Interviewer: What chemical problem does this site on the VRR-NUC domain-containing protein pose?

Designer: It mixes nonpolar side chains with loops whose backbone offers hydrogen bonds. A binder has to cover the greasy parts without burying polar groups unpaired. All structures and outcomes here are computed, not measured.

Interviewer: The target sequence is: MLEKNIEAKVCGYARERGLLAYKFTSPAHAAVPDRLFILPGGRMFSGDILPGGRMFFCEFKRRGQKPTPAQEREHKRLRAYNVPVFVIDNVDDGLRMIDEMLASC

The starting minibinder is: MTKAQKHRKLLVRVYRQLLKNMKEYIDNVKDPKKRKRKQKKAAKLFEKALDLLNKMDDPDISDEDFTETMIEAMGTFNQIAAIKNQ

The two are predicted to dock like this:
Amino acid sequence: MLEKNIEAKVCGYARERGLLAYKFTSPAHAAVPDRLFILPGGRMFSGDILPGGRMFFCEFKRRGQKPTPAQEREHKRLRAYNVPVFVIDNVDDGLRMIDEMLASC
Amino acid sequence: MTKAQKHRKLLVRVYRQLLKNMKEYIDNVKDPKKRKRKQKKAAKLFEKALDLLNKMDDPDISDEDFTETMIEAMGTFNQIAAIKNQ
């Protein structure tokens, strides 16, 4: 399965559950992961205050494909800024990642 | 306005709303001792986040500076989120 098809399924699942999913591209930082997720947060009409919207990146790969050395260096730099980075090479792991991040709210 | 500039503006608007939501959450913590502790811990991070968002709103900001500023803002927001969950 192509990485774009994995990405599309995971992004659709995330959006159904209230996450924002943005395509991110920077010519100056080519190794930055290309999908930014933002967890839901804020005040509901009911007056409930939800946990704030934590942000994280996801790098989509074909099954078994690993990040390049440049991507690994950028992932390490992002994590040092408290920005989580997940590497997803199949749909099931992507859906599980979304569920786990939502549960941490 | 270009497509890229529109995406930048949307992203900054989202970040500002998230920051507001996190502030409301902390300001509404019921236990006064816990609320004041979290407010004190997060005060400099809120100031930093606002400065970063204002920098991202600069119409002359380069793509490189926007990206670096956005990544730093994401980290700052995640640090605030960690405080509110404590």

True or false: L18Y in helix 1 and I71V in helix 3 cost it some binding.

Designer: True, predicted binding falls. Tyrosine adds bulk and valine removes a carbon, but neither design has a reliable pose to explain the loss. The start remains the working design.

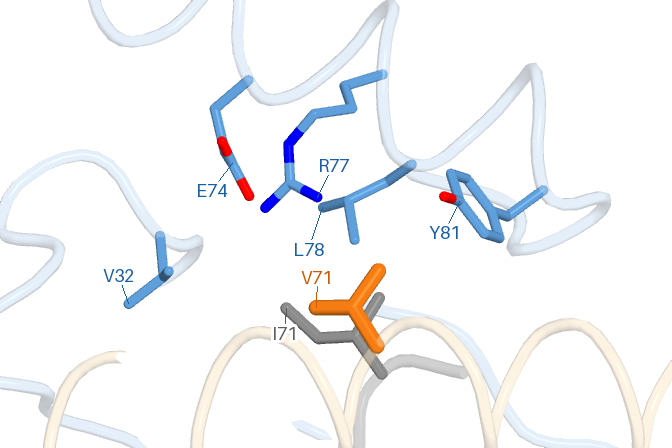
I71V near target L78 and Y81, with the old side chain gray, the new one orange and target residues blue. In every panel, a dashed line is a polar contact in that particular model; the text follows the consensus of the predictions, so the two can differ.

Interviewer: Could L11V, E24M, Y25K and E72K give a tighter hold?

Designer: No, the modelled hold is looser. The binder becomes more positive, but with its placement uncertain, I cannot blame charge.

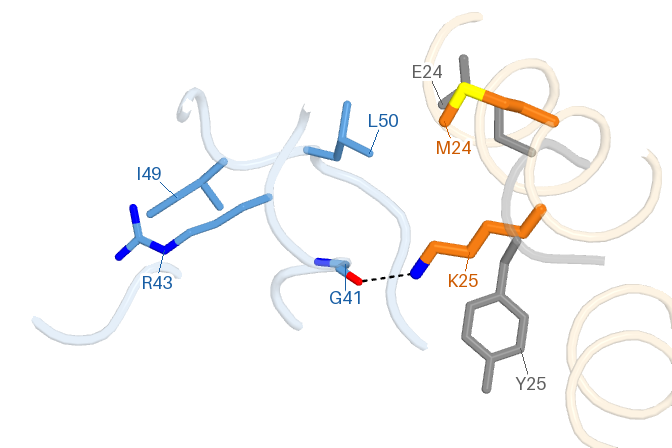
Y25K and E24M near target R43, I49 and L50.

Interviewer: What happens with E24Y, E68L and N78Y?

Designer: Binding is predicted to deteriorate. These side chains are more hydrophobic, yet no dependable interface emerges.

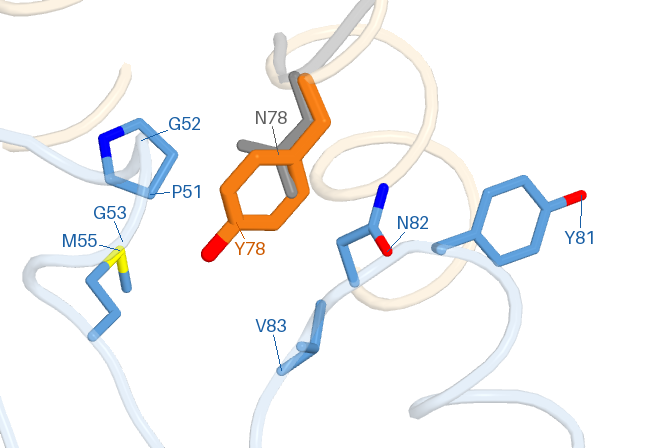
N78Y near target M55 and N82, with the old binder laid onto the new pose.

Interviewer: True or false: N21Q and N28H weaken binding.

Designer: False, the predicted gain is large, and a credible pose appears. In helix 1, Q21 rests against target L50 and P51, while H28 has no lasting contact. Glutamine's extra methylene may help it reach that loop, though neither change is isolated. Both enter the working design.

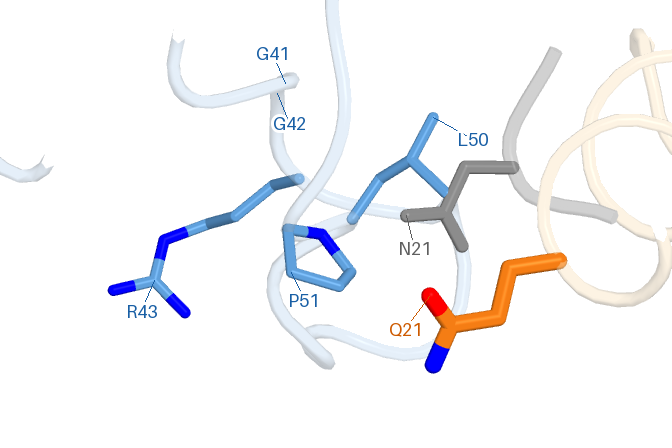
N21Q near target L50 and P51.

Interviewer: Could H28S, D63E and F77Y tighten the hold?

Designer: No, the computed hold stays similar. In helix 3, Y77 keeps the contact with target M55 and adds a hydrogen bond to the G52 backbone. Binder E63 still touches target P27 but loses aspartate's hydrogen bonds to S26 and the A28 backbone. Binder position 28 stays unengaged. Gain and loss may cancel, and nothing is kept.

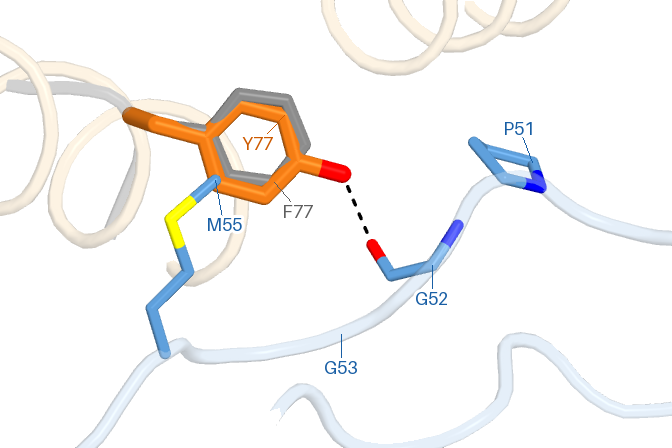
F77Y near target G52 and M55.

Interviewer: How does binding respond to L18F, T67I, E72D and M74Q?

Designer: It drops sharply in the prediction, and the pose becomes uncertain. Binder M74 ordinarily sits among target L36, M55, F57 and V83, a greasy setting for glutamine's amide. Isoleucine also lacks the hydroxyl of binder T67, which hydrogen-bonds to target S26. Either could matter.

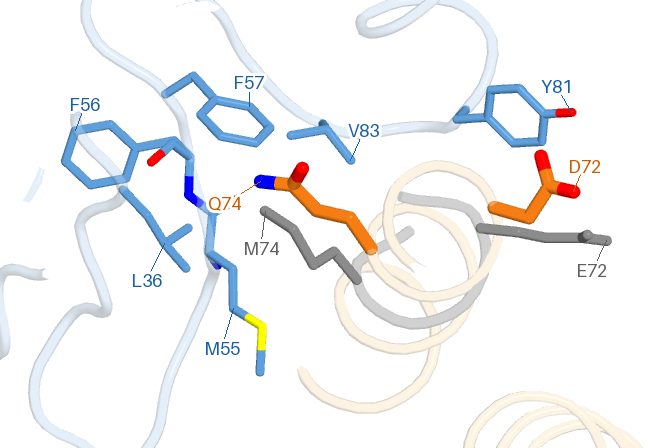
M74Q and E72D near target M55, F57 and Y81, with the variant laid onto the earlier pose.

Interviewer: True or false: H7Q, Y25F, E64D and M70L cost binding.

Designer: False, predicted binding improves. Binder Q7 keeps a hydrogen bond to the target's K23 backbone and adds packing against F24. Binder F25 meets target I49, where tyrosine only grazes R43. Binder D64 retains target A28 and gains a hydrogen bond to H29, while L70, like methionine, lies against target F24. The benefit may be shared, and all four join the working design.

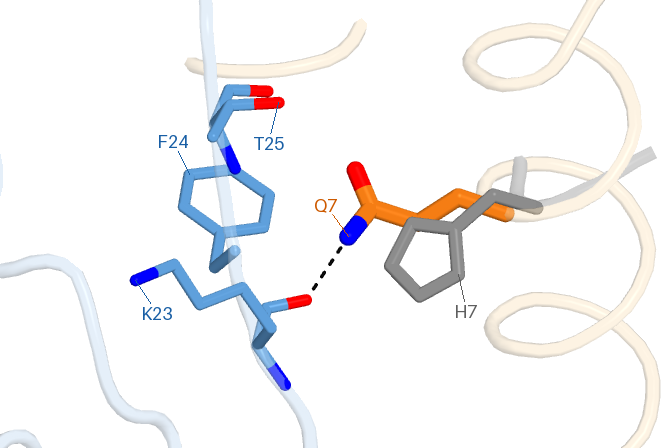
H7Q near target K23, F24 and T25.

Interviewer: Could L70V, M74L and A81S strengthen the grip?

Designer: No, the modelled grip is far looser. In helix 3, V70 still meets target F24, L74 keeps most of methionine's partners but loses target F56, and S81 draws away from target G53. Binder Q7 and L11 also lose target F24. I infer that shape matters here as well as hydrophobicity.

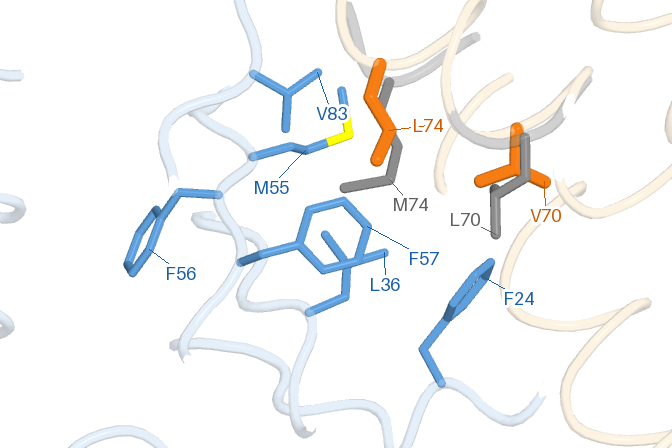
M74L and L70V near target F24, M55 and F56.

Interviewer: What happens when the binder carries Q21N and K84Q?

Designer: Binding is expected to weaken. Binder Q21 has no stable partner in the current working design, whereas N21 hydrogen-bonds to the target's P40 backbone. Binder Q84 keeps lysine's bond to the target's G52 backbone. Elsewhere, contacts both form and break, with binder Q7 leaving target F24, so they offer no clear explanation.

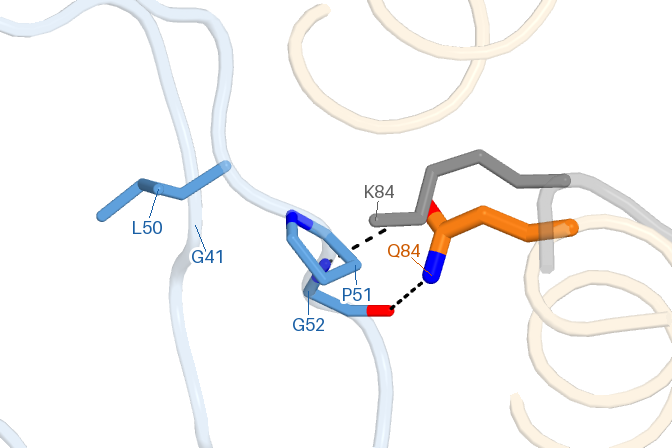
K84Q near target P51 and G52.

Interviewer: True or false: Q5E, L10K, Q21R and N54D reduce binding.

Designer: True, the predicted loss is large, with no trustworthy pose. Of the replaced residues, only L10 in helix 1 has a steady partner, target Y22. Putting a charge in that packing position is a plausible cause.

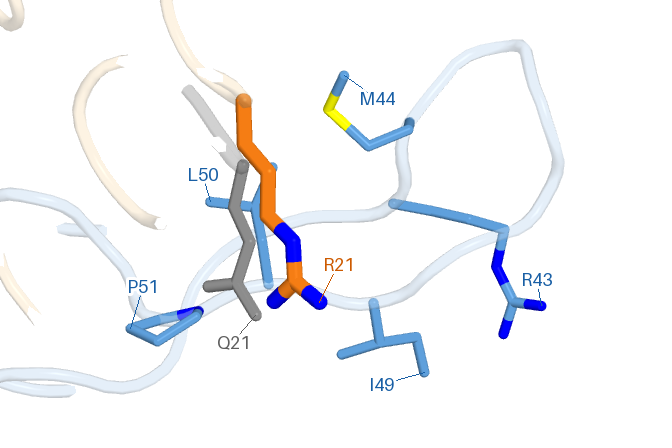
Q21R near target R43, L50 and P51.

Interviewer: Could E72K, K84R and N85L improve the hold?

Designer: No, the computed hold is much weaker and the pose unresolved. This step reverses the charge beside target Y81 and alters the end of helix 3 near target G52. I cannot separate those effects.

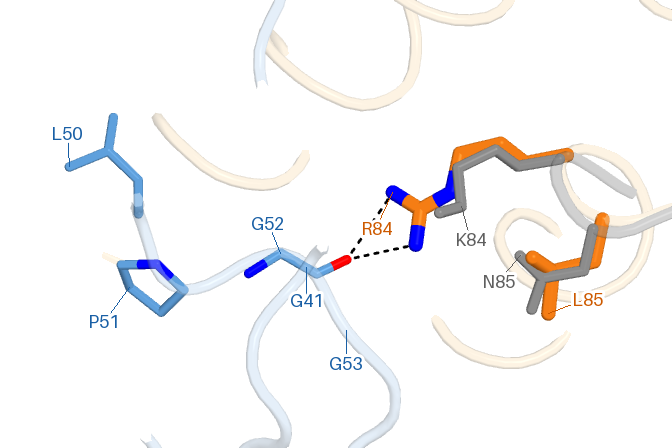
K84R and N85L near target P51, G52 and G53.

Interviewer: What becomes of binding with L18I, D63E, I71M and M74A?

Designer: It falls steeply in the prediction. Binder I18 keeps target I38, and M71 keeps target L78 and Y81, but A74 only brushes target M55 and V83. Alanine probably leaves methionine's hydrophobic space unfilled. Binder E63 loses hydrogen bonds too, though that change is tolerated in an earlier step.

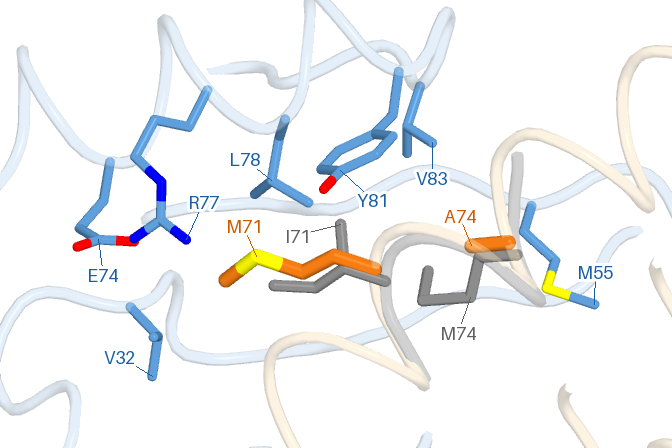
I71M and M74A near target M55, L78, Y81 and V83.

Interviewer: True or false: V14I, Q79K, K84M and N85M sacrifice binding.

Designer: True, predicted binding is far weaker. Binder M84 touches target P51 but loses the bond to the G52 backbone, as might be expected without a side-chain donor. Binder K79 loosens from target N82, while positions 14 and 85 make little contact before or after. The missing bond may contribute.

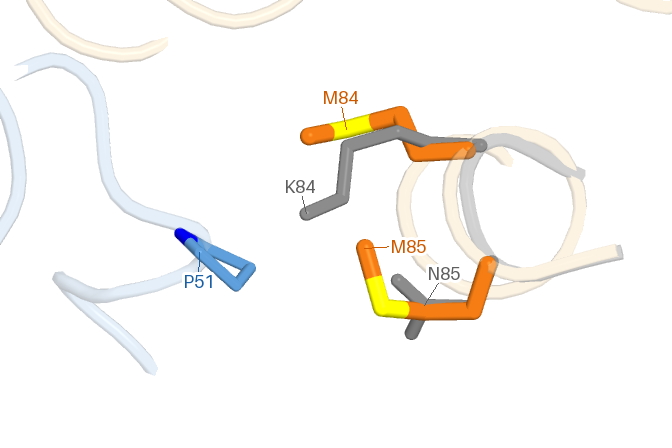
K84M and N85M near target P51, with the old binder laid onto the new pose.

Interviewer: Could D63P, D64S, N78Y and N85H give a firmer hold?

Designer: No, the modelled hold is far looser, with no reliable placement. In the working design, D63 and D64 hydrogen-bond to the target loop from S26 to H29, and N78 to the backbone of target M55 and N82. Replacing them together probably disrupts polar anchors along helix 3.

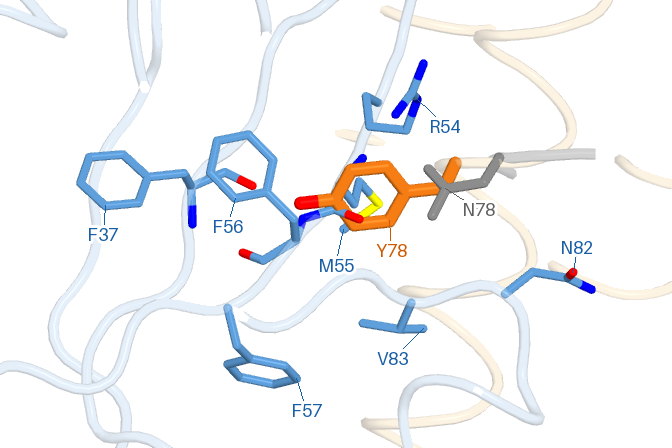
N78Y near target R54, M55 and N82, with the variant laid onto the earlier pose.

Interviewer: What do D63A, G75Q and N85Y do to binding?

Designer: They greatly weaken it in the prediction, leaving the pose uncertain. Alanine removes binder D63's carboxylate. Binder G75 lies just against target Y81, N82 and V83, so glutamine may lack room there.

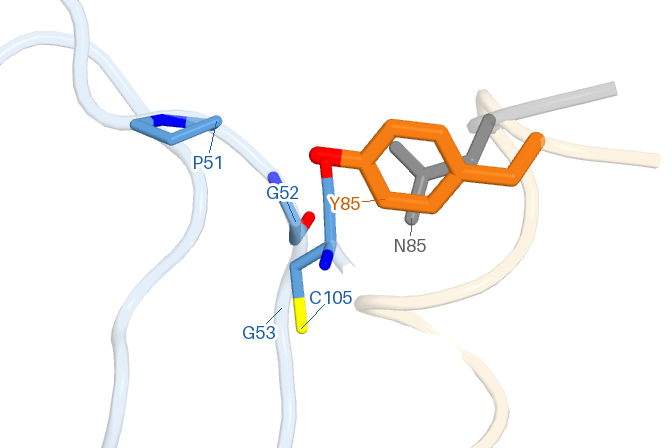
N85Y near target P51 and G52, with the variant laid onto the earlier pose.

Interviewer: True or false: D63T and A81G cost some binding.

Designer: True, computed binding declines. Binder T63 only skims target S26 and P27, D64 loses its bond to target H29, and G81 loses target G53. Since glutamate at 63 also sheds bonds without a net penalty, glycine's lost packing or poor helix preference may share the blame.

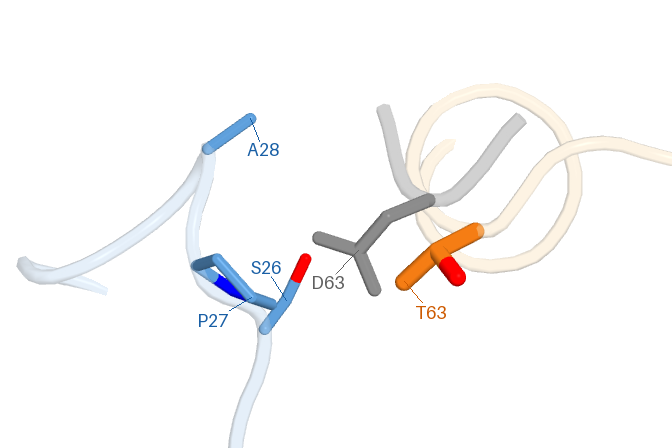
D63T near target S26, P27 and A28.

Interviewer: Could V14Y, I71Q and G75V tighten the grip?

Designer: No, the expected grip is much looser, and no convincing pose remains. Binder I71 normally packs against target L78 and Y81, which may suit glutamine poorly. Added bulk at binder positions 14 and 75 could also crowd the interface.

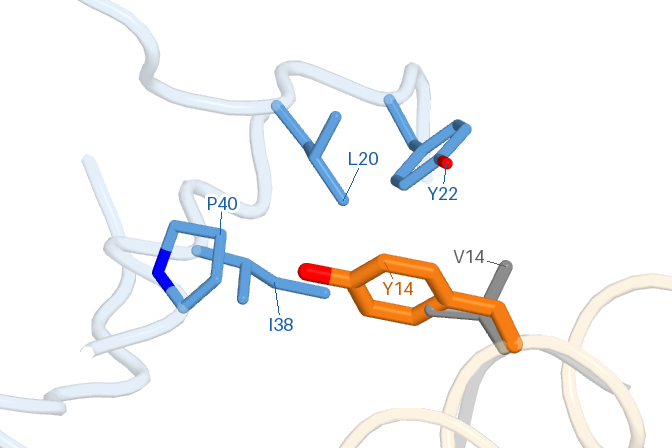
V14Y near target L20, Y22 and I38, with the variant laid onto the earlier pose.

Interviewer: What happens to binding with A4R, L10F and K84Q?

Designer: It is predicted to improve, and the pose shifts. Binder F10 reaches target L20 and L36 as well as leucine's partner, Y22. Binder R4 meets target P27, which alanine does not, and Q84 keeps the bond to the target's G52 backbone. K84Q also appears in a losing step, so I suspect the broader helix 1 packing, without proof. All three are kept.

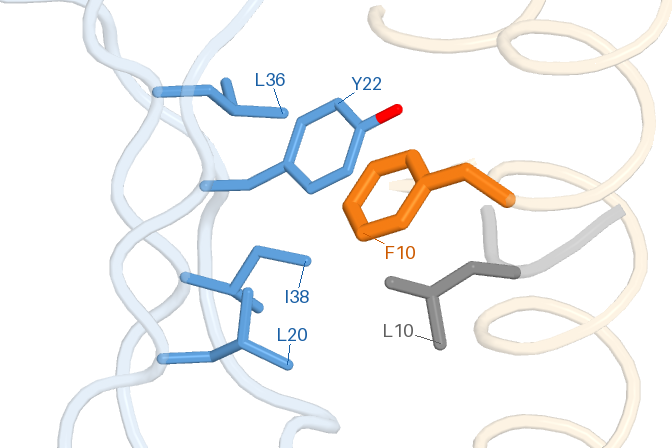
L10F near target L20, Y22 and L36.

Interviewer: Which design is best overall?

Designer: The one carrying A4R, H7Q, L10F, N21Q, Y25F, N28H, E64D, M70L and K84Q. It has a confidently modelled interface and far better predicted binding than the start.

Its sequence is: MTKRQKQRKFLVRVYRQLLKQMKEFIDHVKDPKKRKRKQKKAAKLFEKALDLLNKMDDPDISDDDFTETLIEAMGTFNQIAAIQNQ

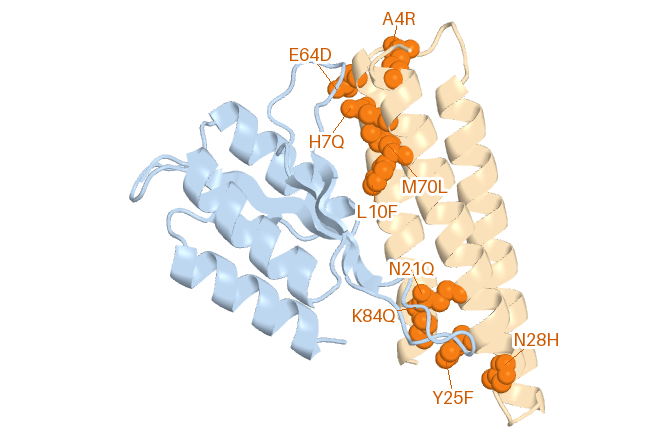
The final complex, with the target pale blue, the binder pale orange and side chains that differ from the start as orange spheres.

Interviewer: So what does this target want from a binder?

Designer: The predictions favor a fitted hydrophobic centre built from helices 1 and 3. Binder M74 meets target F24, M55 and F57, with L70 also against target F24 and F77 against target I38 and M55. An aromatic ring at binder position 10 covers target L20, Y22 and L36, while I71 lies against target L78 and Y81.

Around that centre, they favor polar side chains that can hydrogen-bond, often to backbone. Binder Q7 pairs with target T25, T67 with target S26, N78 with target M55 and N82, and Q21 and Q84 with target G52. In the final pose, acidic D64 forms a salt bridge with target R77.

They disfavor shrinking, branching or adding polarity to binder M74, placing lysine at 10, enlarging G75 and putting tyrosine at 78. Each of those changes comes bundled with others, so these cautions remain inferences.